The target was the flagellar protein FliS from a Spirochaetaceae bacterium.

Target sequence: MAIRINYEDDIFLLQTMIKTTRAAVQLDVDGELFRDKIIEDLMFIHTTVQKLFRGLHENRKLLRRTEYLRSIMLAKSALIEVLEICLDSSSPLYAHLASYTARLRACRAEHHEDIDDIRTVLQHGDGDEPDDEDVVSQEEFLSLLQQDEDESAQD

Starting binder sequence: MSKKAKKFLEEAKEALKKGDKKAIKKLKKKAEEIVDSGEAEDLYDALEEIAEAKGFDELGEIIEAAKSYDDPKKTKKFADKLLDFLEKQ

Folding the sequences together gives this model.
């Protein structure tokens, strides 16, 4: 059950998974031992980050939204660093991930674009923090994310 | 844990705490000696403790998986990469 964790727990989990995946990518000697785990974790991280980001982008009344947007921007930046290593053609891992190259490049580009969007929001604002009457609970926010998961719009 | 691996462990903790790059280079050679003497499992145990001491408990799964290399050359290279990784942190 990927969505029963509160939003702060989900961001912490993603940051931990990105850190572990980065270490696996940097420490793999032959490009084979960690290949399947790396791709599975990267796709899970990508899907989960995009789901949380979409929810944050759409729910402008969420309490602490700005704080969560900053955390997602940092997670996207860290994920891009891992993707850069995987897309480095001099790495032994690159050849073993060759069938995923187009997907990994698309993921990288998508996160770069999202980071630019987040920076714009944080610098210029797309709205003030909601007042207390407009705030949704974290449980309501996570429930909205769960409804989106039931759609087959995932890439 | 063998005496070589215990000495390696204590020296690595000190070298990483100080950021002593010369000591790290010597430790890579000592890791090779441990592998060449057939004590690779003790080396992996020491590497797990070193990672924990550096605050990287999450590396335990990676180090455990690296035992599957079952190749002295790959084990030596993994130890080199891990020491470099921890030194940069």

All structures and changes in binding described here were predicted and scored by computer, not measured in the lab.

## Mutant 1: Lys67Val

Lys67Val was far inferior by the score to the starting design, which remained the current lead. Neither side chain at this position in binder helix 4 made steady contact with FliS. Elsewhere, binder Ile62 lost target Leu27, Tyr69 lost its hydrogen bond to target Asp28, and Lys74 stopped packing against target Val29. Valine is a poor helix former, so it may have disturbed the helix that presents these residues or leads into them.

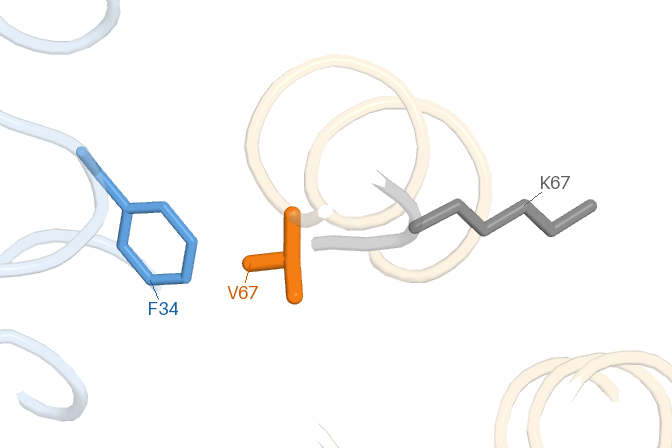
Lys67Val near target Phe34, with the old binder overlaid on the new pose; the old side chain is gray, the new one orange and target residues blue. Each close-up shows one of several predicted models, with close polar atoms joined by dashes; some don't hold up in repeat predictions, and the text doesn't count them.

## Mutant 2: Lys81Met and Phe85Ser

Together, Lys81Met and Phe85Ser scored as far inferior to the current lead. Both sit in binder helix 5, where Lys81 had rested against target Leu27 and Val29, and Phe85 had covered target Ala23, Gln26 and Leu27. The mutant could not be placed reliably on FliS. Serine is too small to replace a ring, but this pair could not assign blame to either mutation.

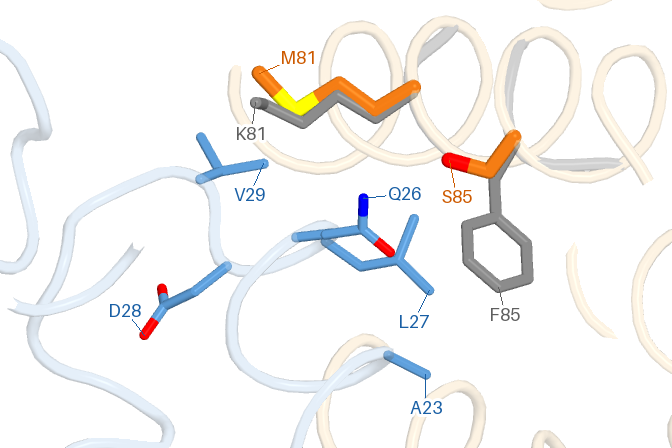
Lys81Met and Phe85Ser overlaid on the earlier pose, beside target Ala23, Gln26, Leu27, Asp28 and Val29.

## Mutant 3: Phe56Glu and Lys74Asn

The score put the combination of Phe56Glu and Lys74Asn far below the current lead. Binder Phe56, in a loop, had packed against target Lys19. Lys74, in helix 5, had touched target Val29 and formed a salt bridge with target Asp30. No dependable binding mode emerged, and either the lost ring or the lost positive charge could have been responsible.

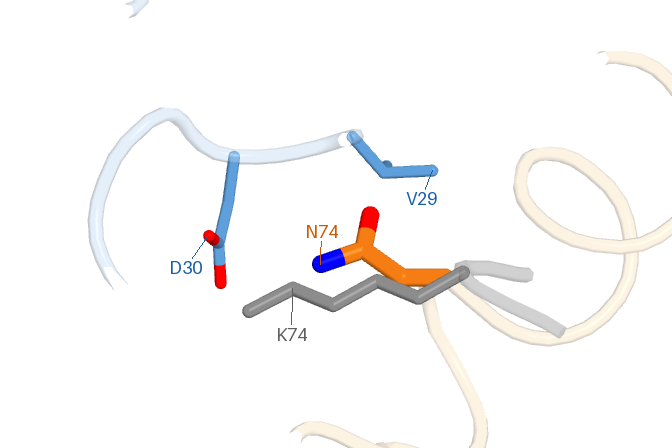
Lys74Asn overlaid on the earlier pose, near target Val29 and Asp30.

## Mutant 4: Lys81Gln

Lys81Gln proved far inferior by the score. Binder Lys81 had reached both target Leu27 and Val29, whereas glutamine kept only Val29. The binder also lost the Tyr69 hydrogen bond to target Asp28 and the packing of Lys74 on target Val29. Lysine's long carbon chain can act as a hydrophobic surface, and the shorter glutamine probably supplied too little of it.

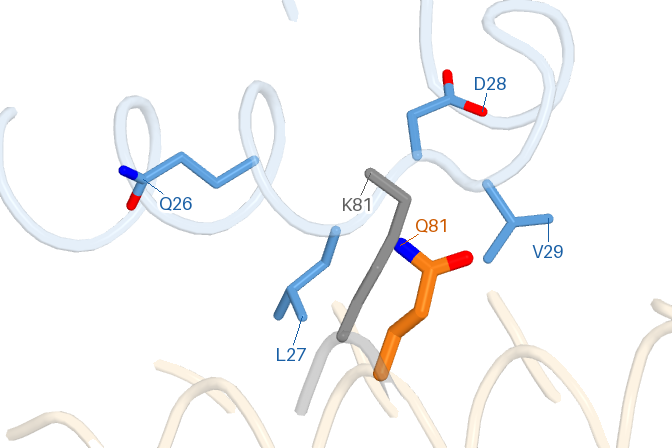
Lys81Gln with target Gln26, Leu27, Asp28 and Val29.

## Mutant 5: Lys81Met

On its own, Lys81Met was also far inferior to the current lead. Methionine kept target Leu27 but gave up Val29, the reverse of glutamine, and a new contact between binder Glu58 and target Thr20 did not compensate. A greasy chain was evidently not enough. Both replacements were neutral, which suggested that lysine's charge mattered near the acidic target loop, although Lys81 made no salt bridge in the starting model.

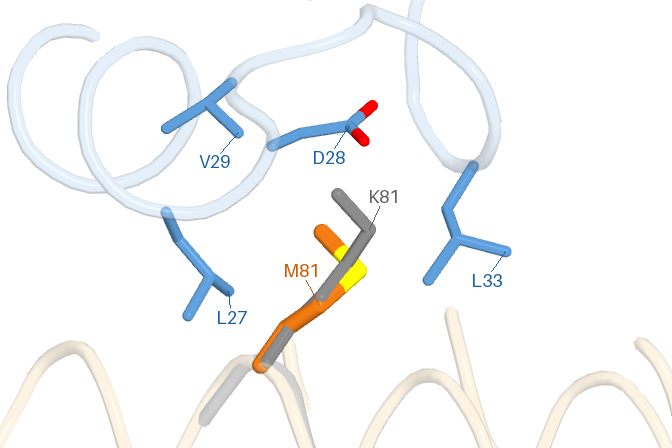
Lys81Met with target Leu27, Asp28, Val29 and Leu33, the old binder overlaid on the new pose.

## Mutant 6: Leu59Glu

With Leu59Glu, the binder was far inferior by the score. Leu59, in binder helix 4, had only grazed target Ala23 and Leu27, yet its replacement left the complex without a trustworthy pose. A charge beside these nonpolar residues would be costly to bury, and the leucine may also have supported the binder's own core.

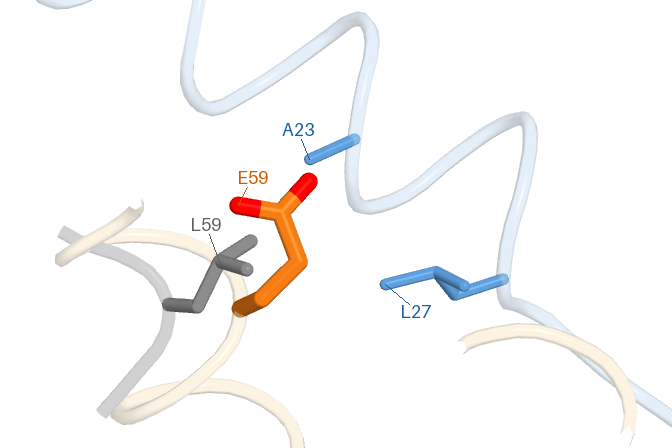
Leu59Glu overlaid on the earlier pose, near target Ala23 and Leu27.

## Mutant 7: Tyr69Leu

Tyr69Leu was inferior by the score, though less severely. From a binder loop, Tyr69 had hydrogen-bonded to target Asp28 and the Val29 backbone while packing against Val29 and Leu33. Leucine retained only Leu33. Binder Ile62 traded target Leu27 for Thr20, and binder Lys77 gained a salt bridge to target Asp30. The loss could have reflected the missing hydrogen bonds, the missing ring or both.

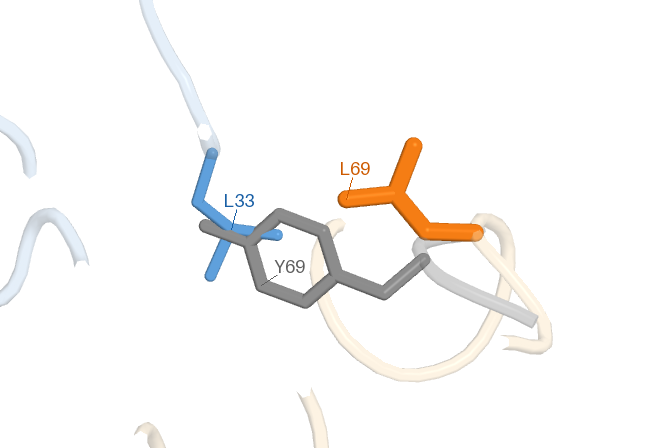
Tyr69Leu beside target Leu33, with the old binder overlaid on the new pose.

## Mutant 8: Lys74Trp

Lys74Trp gave a far inferior score, and the starting design stayed the current lead. Binder Lys74 had lain against target Val29 and paired with Asp30; with tryptophan, the binder's placement became uncertain. A bulky, neutral ring could not form that salt bridge and may have crowded the target loop.

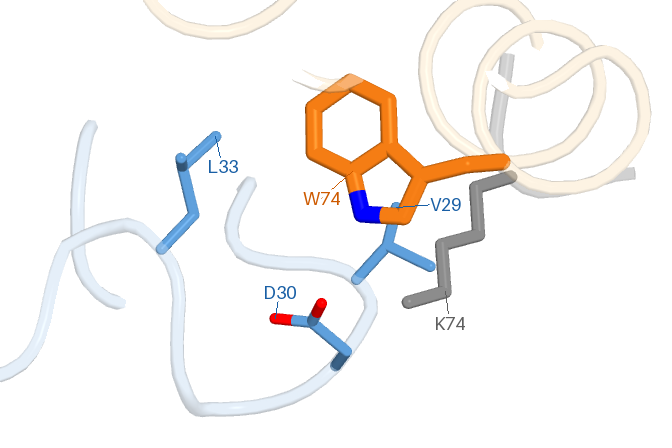
Lys74Trp overlaid on the earlier pose, near target Val29, Asp30 and Leu33.

## Mutant 9: Leu59Asp

By the score, Leu59Asp was far inferior. The aspartate brushed target Thr16 instead of Ala23 and Leu27. Binder Ile62 again exchanged target Leu27 for Thr20, and binder Tyr69 lost its hydrogen bond to target Asp28. Both acids had now fared poorly at position 59, consistent with a site that needed a nonpolar side chain.

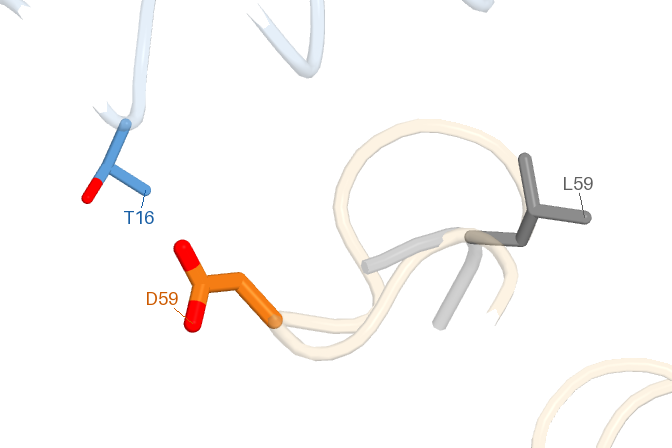
Leu59Asp near target Thr16, with the old binder overlaid on the new pose.

## Mutant 10: Glu61Ala and Phe85Tyr

The mutant carrying Glu61Ala and Phe85Tyr was superior by the score and became the current lead. Binder Glu61, in helix 4, had made no steady contact, and alanine just reached target Thr20. Tyr85 covered the same target residues as phenylalanine: Ala23, Gln26 and Leu27.

The larger change was a shift in pose. Binder Ile62 moved from target Leu27 to Thr20, Ala65 gained target Lys37, and Ala66 gained target Phe34. Binder Tyr69 gave up its hydrogen bonds to target Asp28 and Val29. A smaller residue at 61 may have let helix 4 settle closer, but neither mutation was tested alone.

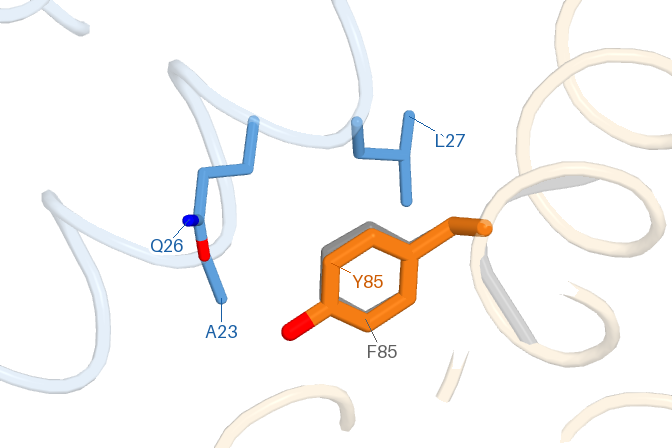
Phe85Tyr with target Ala23, Gln26 and Leu27, the old binder overlaid on the new pose.

## Mutant 11: Leu59Met and Ala61Tyr

Adding Leu59Met and Ala61Tyr made the binder far inferior to the current lead by the score. Methionine skimmed target Ala23 as leucine had, while tyrosine packed against target Thr20 more fully than alanine. The contacts did not explain the drop. The ring may have been too bulky, or methionine may have fitted the binder's interior less well.

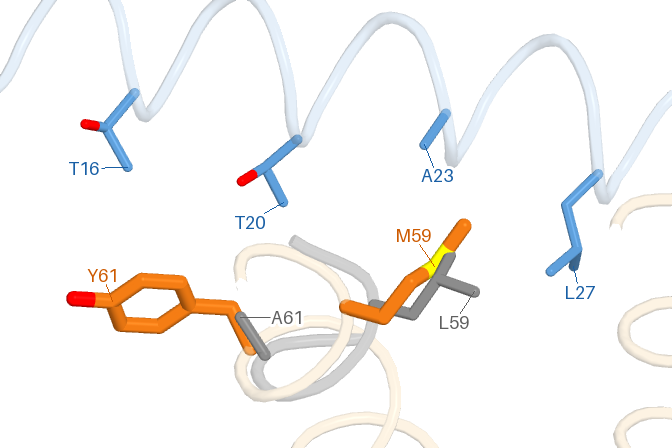
Ala61Tyr and Leu59Met with target Thr16, Thr20, Ala23 and Leu27.

## Mutant 12: Glu58Asp and Lys74Met

Glu58Asp with Lys74Met was far inferior by the score. In binder helix 4, Asp58 still packed against target Lys19, and its backbone added a hydrogen bond to target Thr20. Met74 rested on target Leu33, as Lys74 did in the shifted pose. With no contact lost, the cause was unclear; the shorter acid and the removal of a positive charge were both candidates.

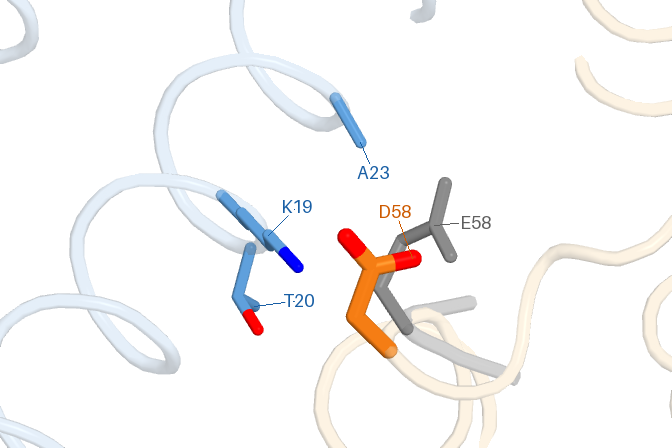
Glu58Asp with target Lys19, Thr20 and Ala23.

## Mutant 13: Tyr69Phe

Tyr69Phe scored as superior and was carried forward in the current lead. In the shifted pose, binder Tyr69 had packed against target Leu33 and Phe34 and hydrogen-bonded to the Leu33 backbone. Phenylalanine kept the packing without that bond, while binder Ala66 and Lys77 lost contact with target Phe34 and Glu32, respectively. The ring therefore seemed to be the useful part. A hydroxyl must shed water to enter a hydrophobic site, and its hydrogen bond may not have repaid that cost.

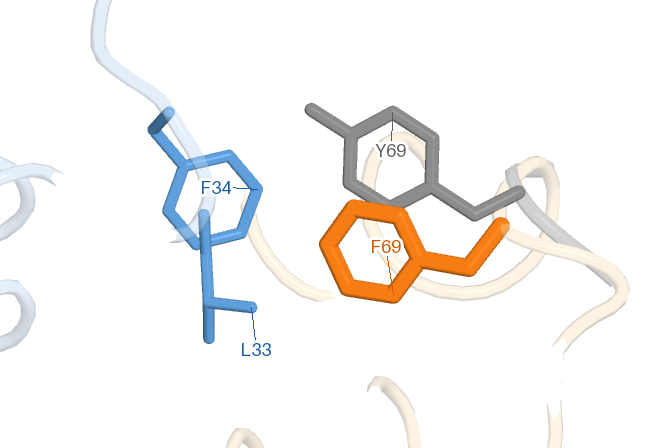
Tyr69Phe against target Leu33 and Phe34.

## Mutant 14: Ile62Glu and Tyr85Ile

The score rated Ile62Glu plus Tyr85Ile far inferior to the current lead. Binder Ile62 had nestled among target Thr20, Ala23, Ala24 and Phe34, and Tyr85 had covered target Ala23, Gln26 and Leu27. No convincing complex was predicted. Putting a charge into a largely nonpolar site and removing a broad ring were both plausible causes.

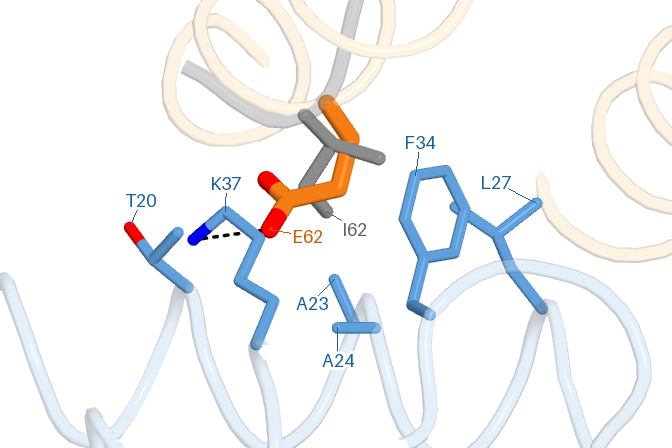
Ile62Glu with target Thr20, Ala23, Ala24, Leu27, Phe34 and Lys37.

## Mutant 15: Tyr85Glu

Tyr85Glu was far inferior by the score. Glutamate lost target Ala23 and made only glancing contact with Gln26 and Leu27, while binder Lys77 moved from target Leu33 to Glu32. This single mutation suggested that the exposed face of the target helix needed broad, uncharged cover, which phenylalanine and tyrosine had both provided.

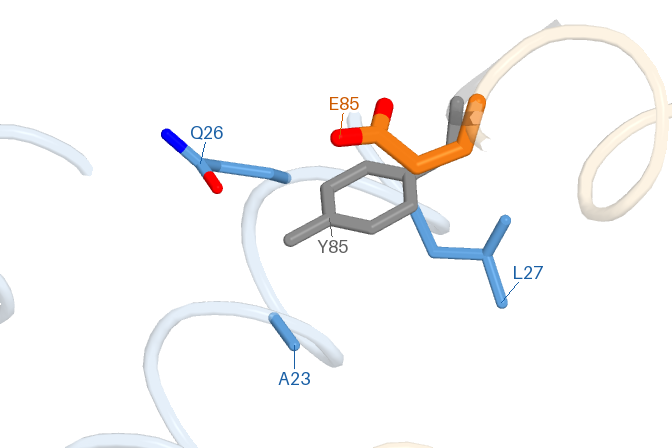
Tyr85Glu beside target Ala23, Gln26 and Leu27.

## Mutant 16: Ile50Leu

Ile50Leu was about level with the current lead by the score and was not kept. Neither residue, in binder helix 3, touched FliS steadily, and the only new contact was between binder Lys77 and target Glu32. Exchanging similar hydrophobic residues away from the interface apparently mattered little.

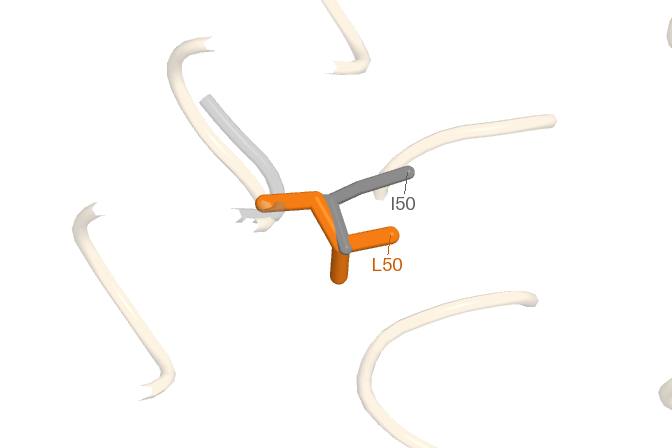
Ile50Leu, with no target residue close enough to be drawn.

## Mutant 17: Phe69His

Phe69His turned out far inferior by the score. Histidine restored a hydrogen bond to the target Leu33 backbone and still packed on that residue, but it lost Phe34. Binder Ala65 also lost target Lys37. New salt bridges, from binder Lys74 to target Glu32 and from binder Lys77 to target Asp30, did not rescue it. Taken with leucine and tyrosine, this suggested that position 69 favored a large nonpolar ring able to reach both Leu33 and Phe34.

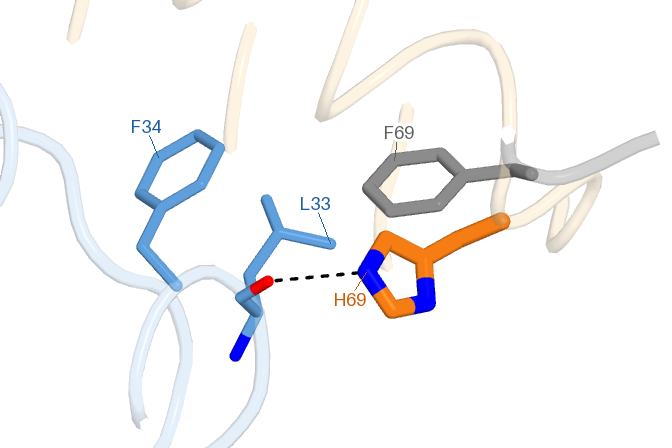
Phe69His with target Leu33 and Phe34.

## Mutant 18: Lys54Met and Phe56Leu

Lys54Met together with Phe56Leu was superior by the score, and this mutant became the current lead. Position 54 lies in binder helix 3 and position 56 in the following loop. Neither made steady target contact before or after, since Phe56 had by then left target Lys19. The contacts offered no explanation. Better packing within the binder was possible, but neither mutation could be credited separately.

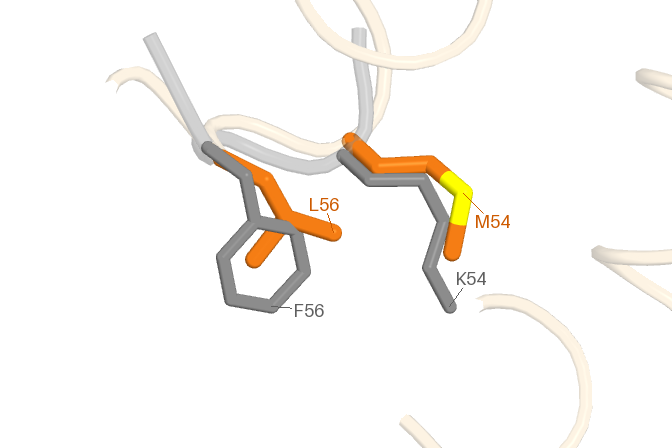
Lys54Met and Phe56Leu, with no target residue close enough to be drawn.

## The final design

Mutant 18 was the best design overall, far superior by the score to the start and with a confidently predicted interface. It carried Lys54Met, Phe56Leu, Glu61Ala, Tyr69Phe and Phe85Tyr.

Final binder sequence: MSKKAKKFLEEAKEALKKGDKKAIKKLKKKAEEIVDSGEAEDLYDALEEIAEAMGLDELGAIIEAAKSFDDPKKTKKFADKLLDYLEKQ

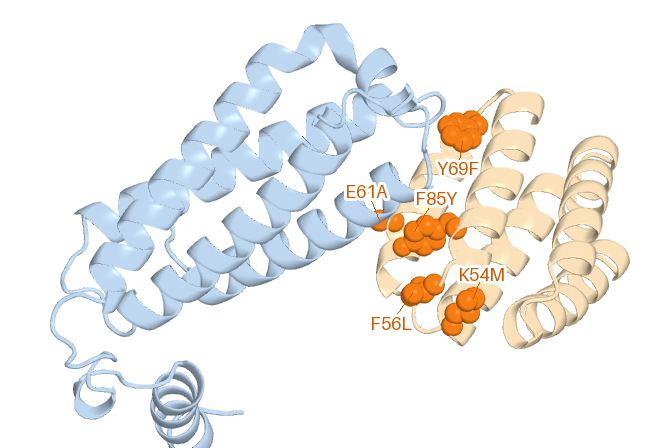
The whole final complex, with the target pale blue, the binder pale orange and side chains that differ from the start as orange spheres.

## What FliS wanted from a binder

The predictions favored hydrophobic cover for target Ala23, Ala24, Leu27, Leu33 and Phe34, supplied by binder helices 4 and 5 and the loop between them. Binder Ile62 met target Thr20, Ala23, Ala24 and Phe34, while the small Ala65 fitted against target Phe34 and Lys37. Binder Phe78 and Leu82, never mutated, converged on target Leu27. Aromatic rings were preferred at two binder positions: phenylalanine at 69, over target Leu33 and Phe34, and tyrosine or phenylalanine at 85, over target Ala23, Gln26 and Leu27.

Around this patch, the models favored long side chains of complementary charge. In the final complex, binder Glu58 paired with target Lys19, Lys77 with target Glu32, and Lys81 with target Asp28 and Asp30. Binder Lys81 also packed against target Leu27 and Leu33, and Lys74 against Leu33. Every mutant that replaced Lys74 or Lys81 scored far lower.

The predictions argued against acids at binder positions 59 and 85, leucine or histidine at 69, and valine at 67. Evidence against an acid at 62 or bulk at 61 came only from paired mutations and was weaker. Above all, the models favored keeping the hydrophobic patch covered over adding hydrogen bonds or salt bridges at its expense.